Designing a nanobody against an HU family DNA-binding protein

The target is an HU family DNA-binding protein, or possibly one domain of it: MSEAADPGDELADQVSRTTGLTPEDARRVVADVLAYFTETTEEYVRRRHRELQTYGVRNDEIFARLGTELRHRPVRSPALSARQLRRIVYG

The starting nanobody, numbered sequentially along its chain, is: EVQLVESGGGLVQPGGSLRLSCAASGRTSNIEYNGWFRQAPGKGRELVASILASTGKTYYPDSVEGRFTISRDNAKRMVYLQMNSLRAEDTAVYYCAALVPGLFGRVTEYWGQGTQVTVSS

Co-folded model of the target and the binder:
């Protein structure tokens, strides 16, 4: 049973009841939070690299930006060098 | 939300020029990148131009470098693709796209419906 899409809307209902958010707004917030926290650092790095590369950004710039983005995420992420980021994407 | 609507496609002779327009509406102030992509029959979608909203820096693949130019008009919420020296291999559906940061570091891609460009003698 998927936490994000299903009758597992129990979490969103609890949020709605305790905060006063509408059921719709509560569901949207819960979905956004869950998506953010379920993505591992490696999944984030691979996804962002793909997104930026699709728009033509060169790898040197991508890895510099990823280093900055990881430092600013609300959940603590390890500090990763450009070499480490490259290894995550290319192996 | 961002909505993108392309216009300006059509039939053109080889060597000709065409200007595509992309009208953006909704929350357009947060766009990170605008891009133009194309998809020929039986092929994957490929980038033909992009522009970083914050600096205006552009990117082009070798296949269109020197022939295509992307530009933005922020006041009109428009993105343009000027296509010169068109070739038969430029025939494709052209899509306007935007990469938009969201809450909690999320990023969303928005796409237009596409506009057909046909280069034929």
């Amino acid at each position: 049973m998927s936490e994000a899409a299903d009758p597992g809307d129990e979490l969103a209902d609890q949020v709605s009841r305790t905060t006063g958010l509408t059921p719709e707004d509560a569901r949207r917030v819960v979905a956004d939070v869950l998506a953010y926290f379920t993505e591992t650092t490696e999944e984030y790095v691979r996804r962002r690299h793909r997104e930026l590369q699709t728009y033509g950004v060169r790898n040197d710039e991508i890895f510099a930006r990823l280093g900055t983005e990881l430092r600013h995420r609300p959940v603590r992420s390890p500090a990763l060098s450009a070499r480490q980021l490259r290894r995550i994407v290319y192996g | 939300e961002v909505q993108l609507v392309e216009s300006g496609g059509g039939l053109v002779q080889p060597g000709g020029s065409l200007r595509l327009s992309c009208a953006a509406s909704g929350r357009t102030s947060n766009i990170e990148y605008n891009g133009w992509f194309r998809q020929a029959p039986g092929k994957g979608r490929e980038l033909v131009a992009s522009i970083l909203a914050s600096t205006g820096k552009t990117y082009y693949p070798d296949s269109v470098e020197g022939r295509f130019t992307i530009s933005r008009d922020n006041a009109k919420r428009m993105v343009y693709l000027q296509m010169n020296s068109l070739r038969a291999e430029d025939t494709a559906v052209y899509y306007c796209a935007a990469l938009v940061p969201g809450l909690f570091g999320r990023v969303t891609e928005y796409w237009g419906q596409g506009t057909q460009v046909t280069v034929s003698s």

Every structure and effect described here comes from comparing computer predictions, and none was measured.

Is predicted binding to the target diminished in the G105N variant? No, it is enhanced. The binder's Gly105, in CDR3, only grazes the target's Tyr44 and Arg47. Asn105 hydrogen bonds to Tyr44, rests against Tyr44 and Arg48, and makes a backbone hydrogen bond with Arg47. Its small polar amide probably fills space that glycine leaves empty. Elsewhere, the binder's Arg27 gains a salt bridge to the target's Asp25, and its Arg106 and Thr108 gain hydrogen bonds to the target's Arg28. This variant becomes the running best.

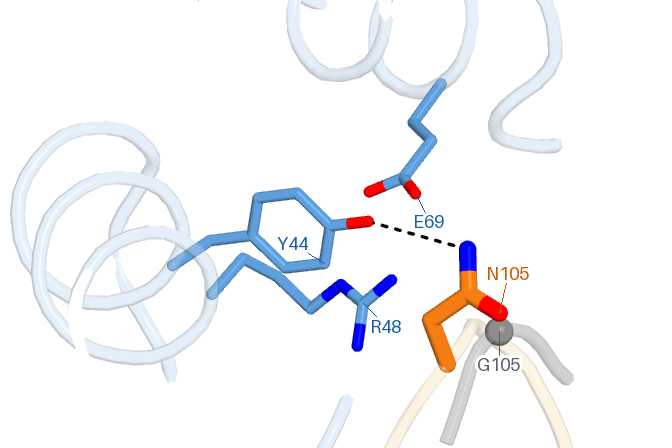
G105N beside the target's Tyr44, Arg48 and Glu69, with the old side chain in gray, the new one in orange and target residues in blue. Each close-up shows one of several predicted models, with close polar atoms joined by dashes; the discussion ignores those that don't recur across predictions.

How does V107T affect the computed favourability of binding? It goes up. Val107, also in the binder's CDR3, lies against the target's Glu51. Threonine has much the same shape and keeps that contact, while its hydroxyl adds a hydrogen bond, which likely makes it the better neighbour for a carboxylate. The binder also gains hydrogen bonds from the Phe104 backbone to the target's Arg73 and from Glu109 to the target's Tyr55. The substitution is carried forward.

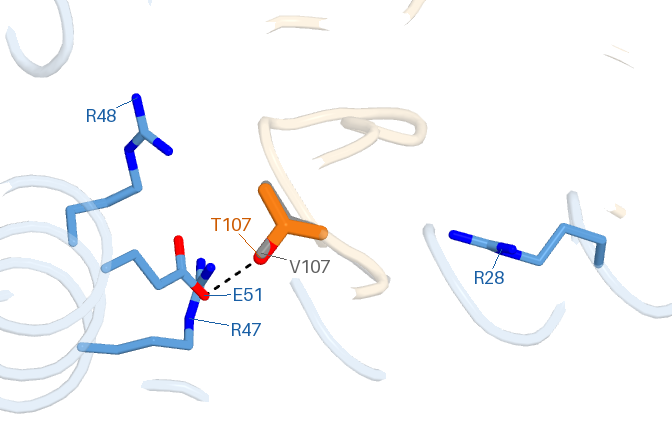
V107T with the target's Arg28, Arg47, Arg48 and Glu51.

Is the S50Y+T108W variant predicted to bind less or more avidly than the running best? Far less avidly. The binder's Ser50, in CDR2, sits against the target's Tyr55 and hydrogen bonds to its backbone, while Thr108 in CDR3 hydrogen bonds to the target's Arg28. With large aromatic rings at both positions, the prediction cannot place the nanobody reliably. Crowding is plausible, but there are no dependable new contacts to inspect, and neither substitution can be singled out. Both are dropped.

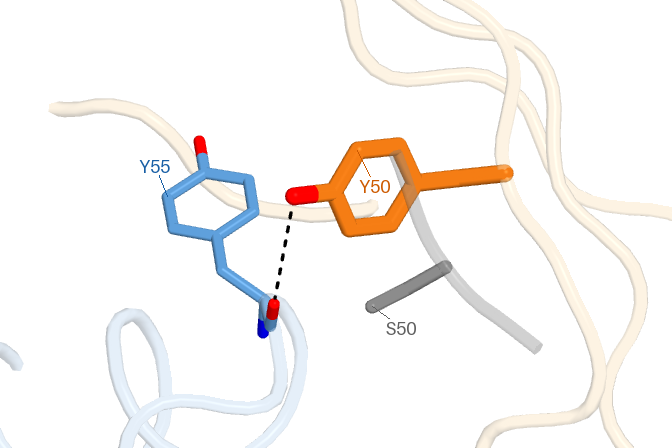
S50Y beside the target's Tyr55.

Is modelled binding diminished in the F104G variant? No, it is about the same. Phe104 in the binder's CDR3 covers the target's Asp32, Val33, Tyr36 and Pro74, with a backbone hydrogen bond to Arg73. Gly104 instead makes a backbone hydrogen bond to the target's Glu39, and the nanobody shifts position. The binder's Leu103 loses its hold on the target's Val29 and Asp32, while its Ala98 and Leu99 gain contacts with the target's Tyr55 and Glu51. The rearrangement may compensate for the missing ring. The running best keeps Phe104.

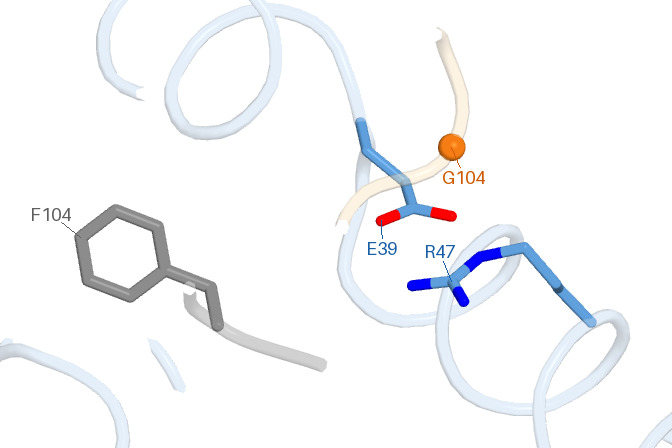
F104G with the target's Glu39 and Arg47, the old binder laid onto the new pose.

What does L52E do to the predicted favourability of binding? It leaves it essentially unaffected. The binder's Leu52, in CDR2, hardly reaches the target's Arg65. Glu52 forms a salt bridge with that arginine but also comes near the target's negatively charged Glu61, so attraction and repulsion may cancel. The substitution is not kept.

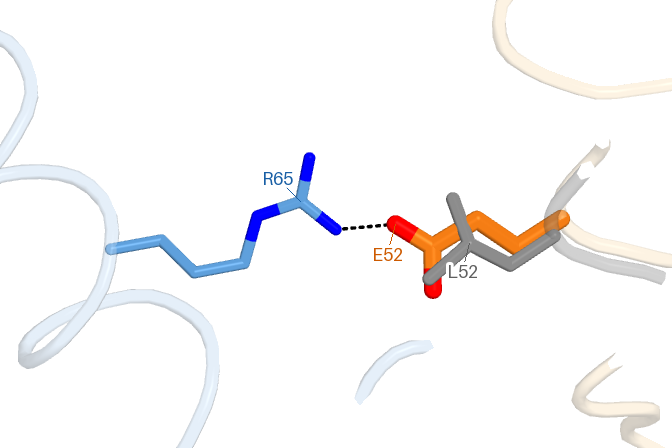
L52E beside the target's Arg65.

Should we expect the T107A variant to bind less or more avidly than the running best? Less avidly. The binder's Thr107 touches and hydrogen bonds to the target's Glu51, whereas alanine only brushes Glu51 and Arg47. The binder's Glu109 also trades its hydrogen bond to the target's Tyr55 for a salt bridge with the target's Arg50. Since threonine outperforms both valine and alanine, its hydroxyl appears to be the useful feature. Thr107 stays.

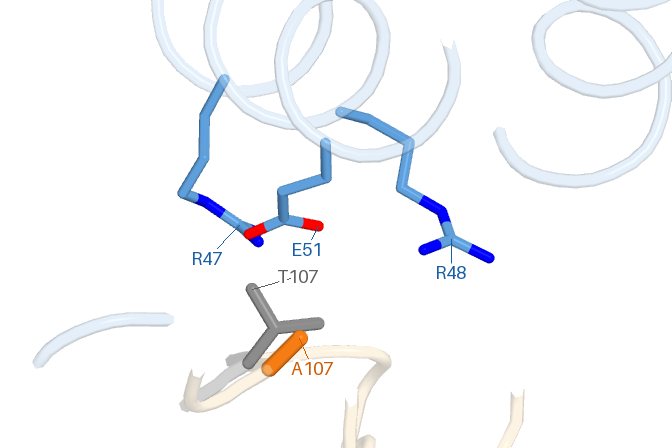
T107A with the target's Arg47, Arg48 and Glu51.

Is computed binding diminished in the S50G+Y59F variant? Yes, greatly. Both positions lie in the binder's CDR2. Gly50 gives up serine's hydrogen bond to the target's Tyr55 and most of its contact there. Phe59 lacks tyrosine's hydroxyl but still lies on the target's Gly56, and now on Val57 too. Farther away, the binder's Phe104 loses its backbone bond to the target's Arg73, and its Arg106 sits near the target's like-charged Arg47 instead of Arg28. The round does not separate the substitutions, and the pair is discarded.

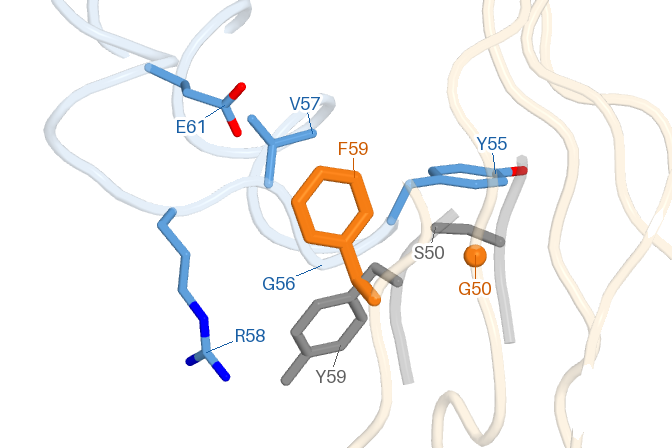
S50G+Y59F with the target's Tyr55, Gly56, Val57, Arg58 and Glu61.

How is the modelled favourability of binding affected by A97L? It goes down sharply. Ala97, at the base of the binder's CDR3, is scarcely in contact with the target's Tyr55. Leucine presses against that ring, but the binder's Phe104 loses its backbone bond to the target's Arg73. The extra bulk might disturb how the loop sits, although the contacts alone do not explain so large a drop. Ala97 is retained.

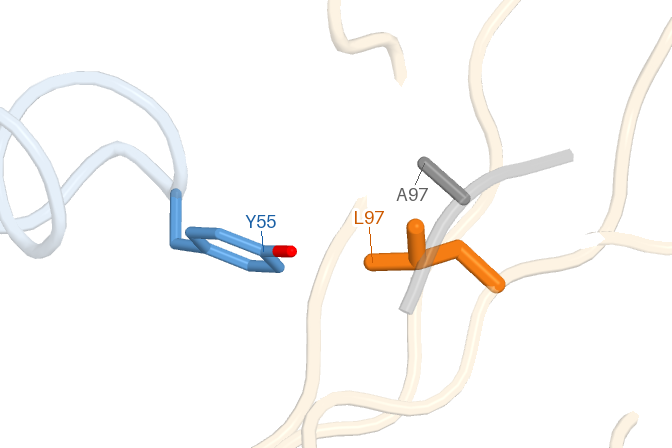
A97L beside the target's Tyr55.

Does the prediction have the Y59L variant binding less or more avidly than the running best? About equally avidly. The binder's Tyr59 rests on the target's Gly56, and leucine covers both Gly56 and Val57. The binder's Glu109 lets go of the target's Tyr55 and pairs with its Arg50, close to the like charge of its Glu51. An aromatic ring seems unnecessary for covering this target loop, but with no gain the running best is unchanged.

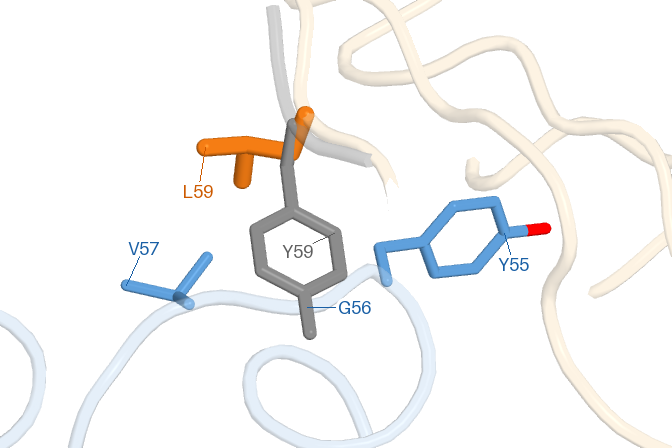
Y59L with the target's Tyr55, Gly56 and Val57.

Is predicted binding diminished in the Y59H variant? No, it holds roughly level. Like leucine, histidine extends the contact from the target's Gly56 to Val57, and the binder's Glu109 again loses its hydrogen bond to the target's Tyr55. A polar ring and a hydrophobic chain serve about equally well, suggesting some latitude at this binder position. Tyr59 remains.

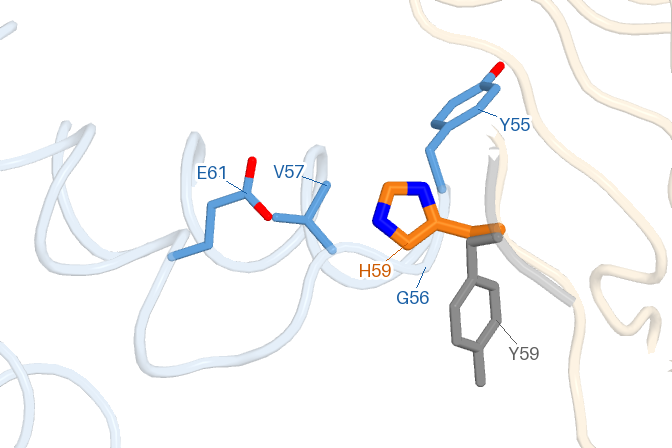
Y59H with the target's Tyr55, Gly56, Val57 and Glu61.

What happens to the computed favourability of binding with S50G+R106Q? It goes up. Arg106 in the binder's CDR3 touches the target's Ala31 and forms a salt bridge with Asp32, but lies near the positive charge of Arg28. Neutral Gln106 keeps the backbone bond to Arg28, nestles against Asp32 and Ala35, and hydrogen bonds to Glu39. The binder's Gly50 again loses most contact with the target's Tyr55, while its Tyr59 and Leu99 settle against the target's Glu61 and Glu51.

Relief of charge repulsion may help, but neither substitution is tested alone. S50G also appears in the much poorer S50G+Y59F variant, so its effect cannot be read from either pair. Both S50G and R106Q enter the running best.

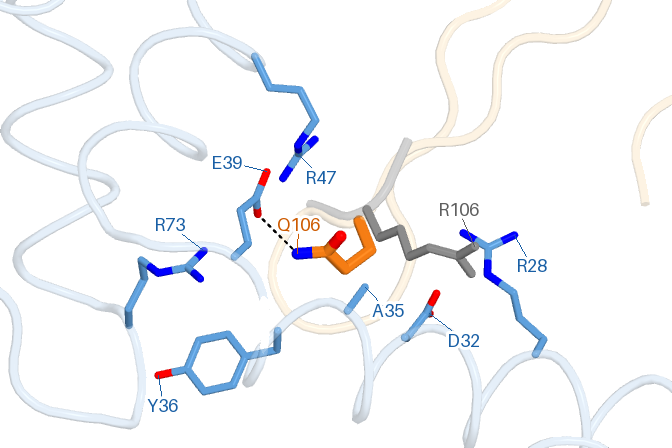
R106Q with the target's Arg28, Asp32, Ala35, Tyr36, Glu39, Arg47 and Arg73.

Is the E32Q variant expected to bind less or more avidly than the running best? About as avidly. Glu32 in the binder's CDR1 forms salt bridges with the target's Arg48 and Arg65, while sitting near the like charge of Glu69. Glutamine replaces these with a hydrogen bond to Arg48. Keeping a polar contact while shedding the repulsion may offset the lost salt bridges. The running best keeps Glu32.

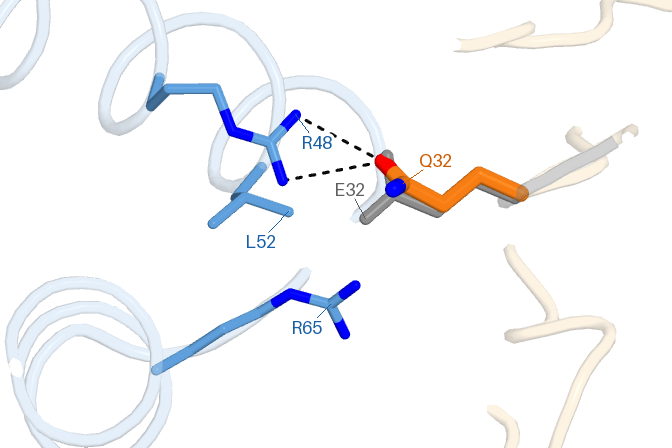
E32Q with the target's Arg48, Leu52 and Arg65.

Is modelled binding diminished by L52E, now that the binder carries Gly50 and Gln106? No, it is about the same. As before, the binder's leucine is almost out of reach of the target's Arg65, and glutamate makes a salt bridge to it at the price of approaching Glu61. The repeat supports the idea that these charges offset each other. Leu52 stays.

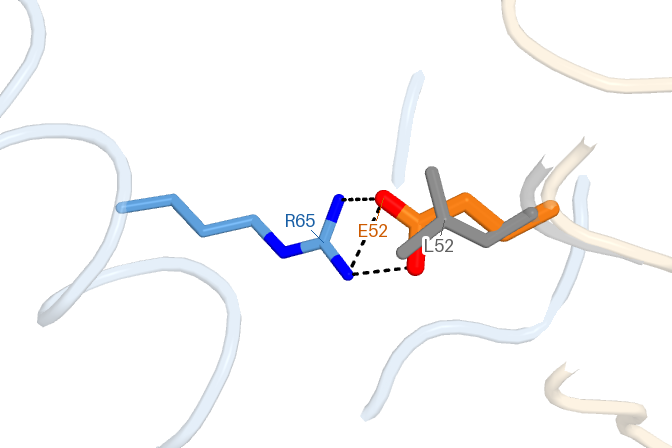
L52E and the target's Arg65.

How does the predicted favourability of binding respond to Y33R+Y59T? It goes down. Tyr33 in the binder's CDR1 lies against the target's Leu52, Tyr55 and Val57 and hydrogen bonds to Arg65. Arginine keeps the Leu52 and Tyr55 contacts but brings a positive charge near Arg65. The binder's Tyr59 now spans the target's Gly56, Val57 and Glu61 and hydrogen bonds to Glu61, whereas threonine reaches only Gly56. Repulsion and reduced coverage could both contribute, and neither substitution is kept.

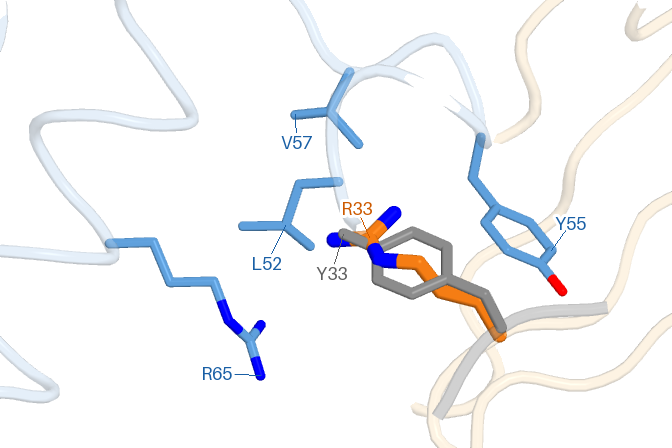
Y33R with the target's Leu52, Tyr55, Val57 and Arg65.

Is the E32L variant computed to bind less or more avidly than the running best? Much less avidly. The salt bridges from the binder's Glu32 to the target's Arg48 and Arg65 disappear, and leucine finds no lasting partner. Contacts from the binder's Tyr59, Leu99 and Glu109 are lost as well. Because glutamine is tolerated here, the arginines appear to need a hydrogen-bonding partner more than a negative charge as such. Glu32 is retained.

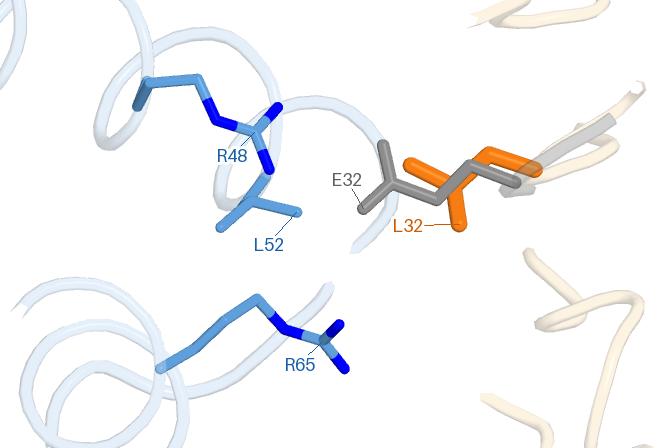
E32L with the target's Arg48, Leu52 and Arg65.

Is predicted binding diminished in the Q106R+T107A variant? Yes, it is diminished. Restoring the binder's Arg106 preserves contact with the target's Arg28, Asp32 and Ala35 but forfeits the hydrogen bond to Glu39. Ala107 loses threonine's hydrogen bonds, which by now reach the target's Arg47 as well as Glu51. T107A is unfavourable on its own in an earlier round and may account for the drop, leaving the share of Q106R uncertain. The running best stands.

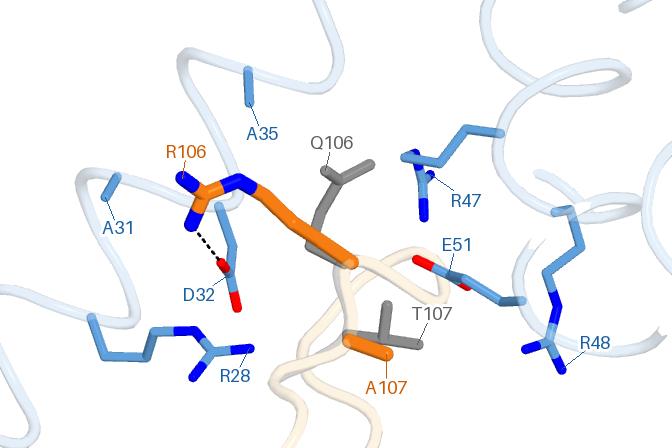
Q106R+T107A with the target's Arg28, Ala31, Asp32, Ala35, Arg47, Arg48 and Glu51.

How is the modelled favourability of binding affected by Y33R+Y59N? It goes down. The binder's Arg33 again loses the target's Val57 and faces Arg65 with a like charge in place of a hydrogen bond. Asn59 bonds to the backbone of the target's Tyr55 but gives up tyrosine's contacts with Gly56, Val57 and Glu61. Y33R is common to both losing pairs and so is suspect, yet each also shortens the binder's residue 59. This pair is set aside too.

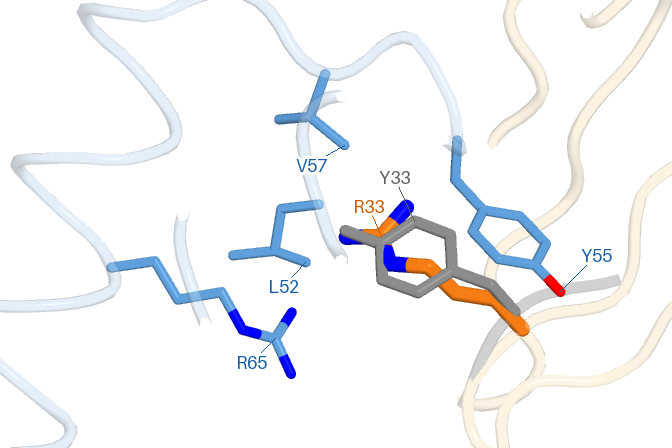
Y33R beside the target's Leu52, Tyr55, Val57 and Arg65.

Should the G102E variant be expected to bind less or more avidly than the running best? Less avidly. Gly102 in the binder's CDR3 skims the target's Arg28 and Asp32. Glutamate forms no salt bridge with the arginine and instead lands near the negative Asp32. The binder's Arg27 loses its salt bridge to the target's Asp25, and its Asn105 loses the hydrogen bond to the target's Tyr44. Repulsion, perhaps with the loss of glycine's flexibility, probably unsettles the loop. Gly102 stays.

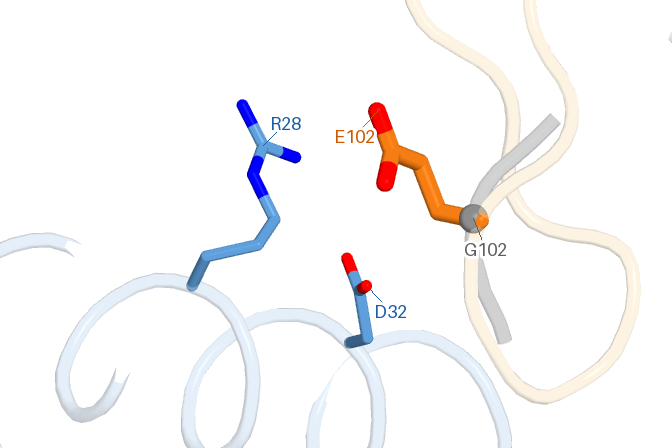
G102E with the target's Arg28 and Asp32.

The best design overall carries S50G+G105N+R106Q+V107T. It is predicted to bind far better than the starting nanobody, with moderate confidence in the modelled interface.

Its sequence is: EVQLVESGGGLVQPGGSLRLSCAASGRTSNIEYNGWFRQAPGKGRELVAGILASTGKTYYPDSVEGRFTISRDNAKRMVYLQMNSLRAEDTAVYYCAALVPGLFNQTTEYWGQGTQVTVSS

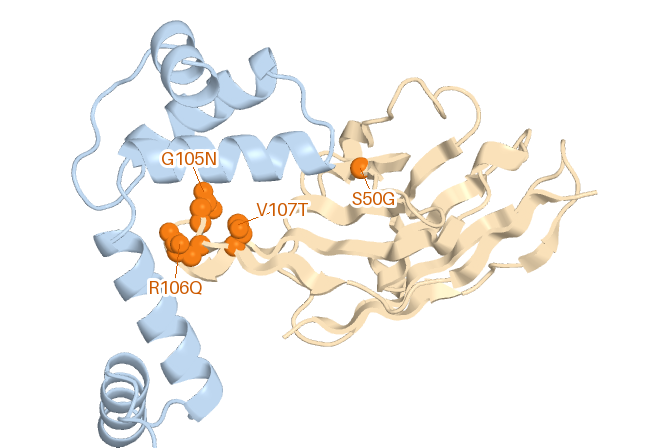
The whole final complex, with the target in pale blue, the binder in pale orange and the side chains that differ from the start as orange spheres.

Against this target, the predictions favour neutral, hydrogen-bonding side chains where CDR3 meets helices of mixed charge. The best support is for the binder's Asn105, facing the target's Tyr44, Arg47, Arg48 and Glu69, and its Thr107, facing the target's Arg47 and Glu51. Gln106 fits the pattern, though it is favoured only together with Gly50. The binder's position 32 needs a polar partner for the target's Arg48, either glutamate or glutamine.

The binder's Tyr33, Phe37, Leu47 and Leu99 provide aromatic and hydrophobic cover around the target's Tyr55. Its position 59 covers the target's Gly56 and Val57, with leucine or histidine doing about as well as tyrosine. Its Leu103 and Phe104 cover the patch from the target's Val29 to Tyr36, although a shifted pose manages without the ring.

The predictions argue against leucine at the binder's positions 32 and 97, alanine at 107, glutamate at 102, large aromatics at 50 and 108 together, Gly50 paired with Phe59, and Arg33 paired with a short polar residue at 59. They also give little reason to add a salt bridge when the new charge lands beside a like charge on the target.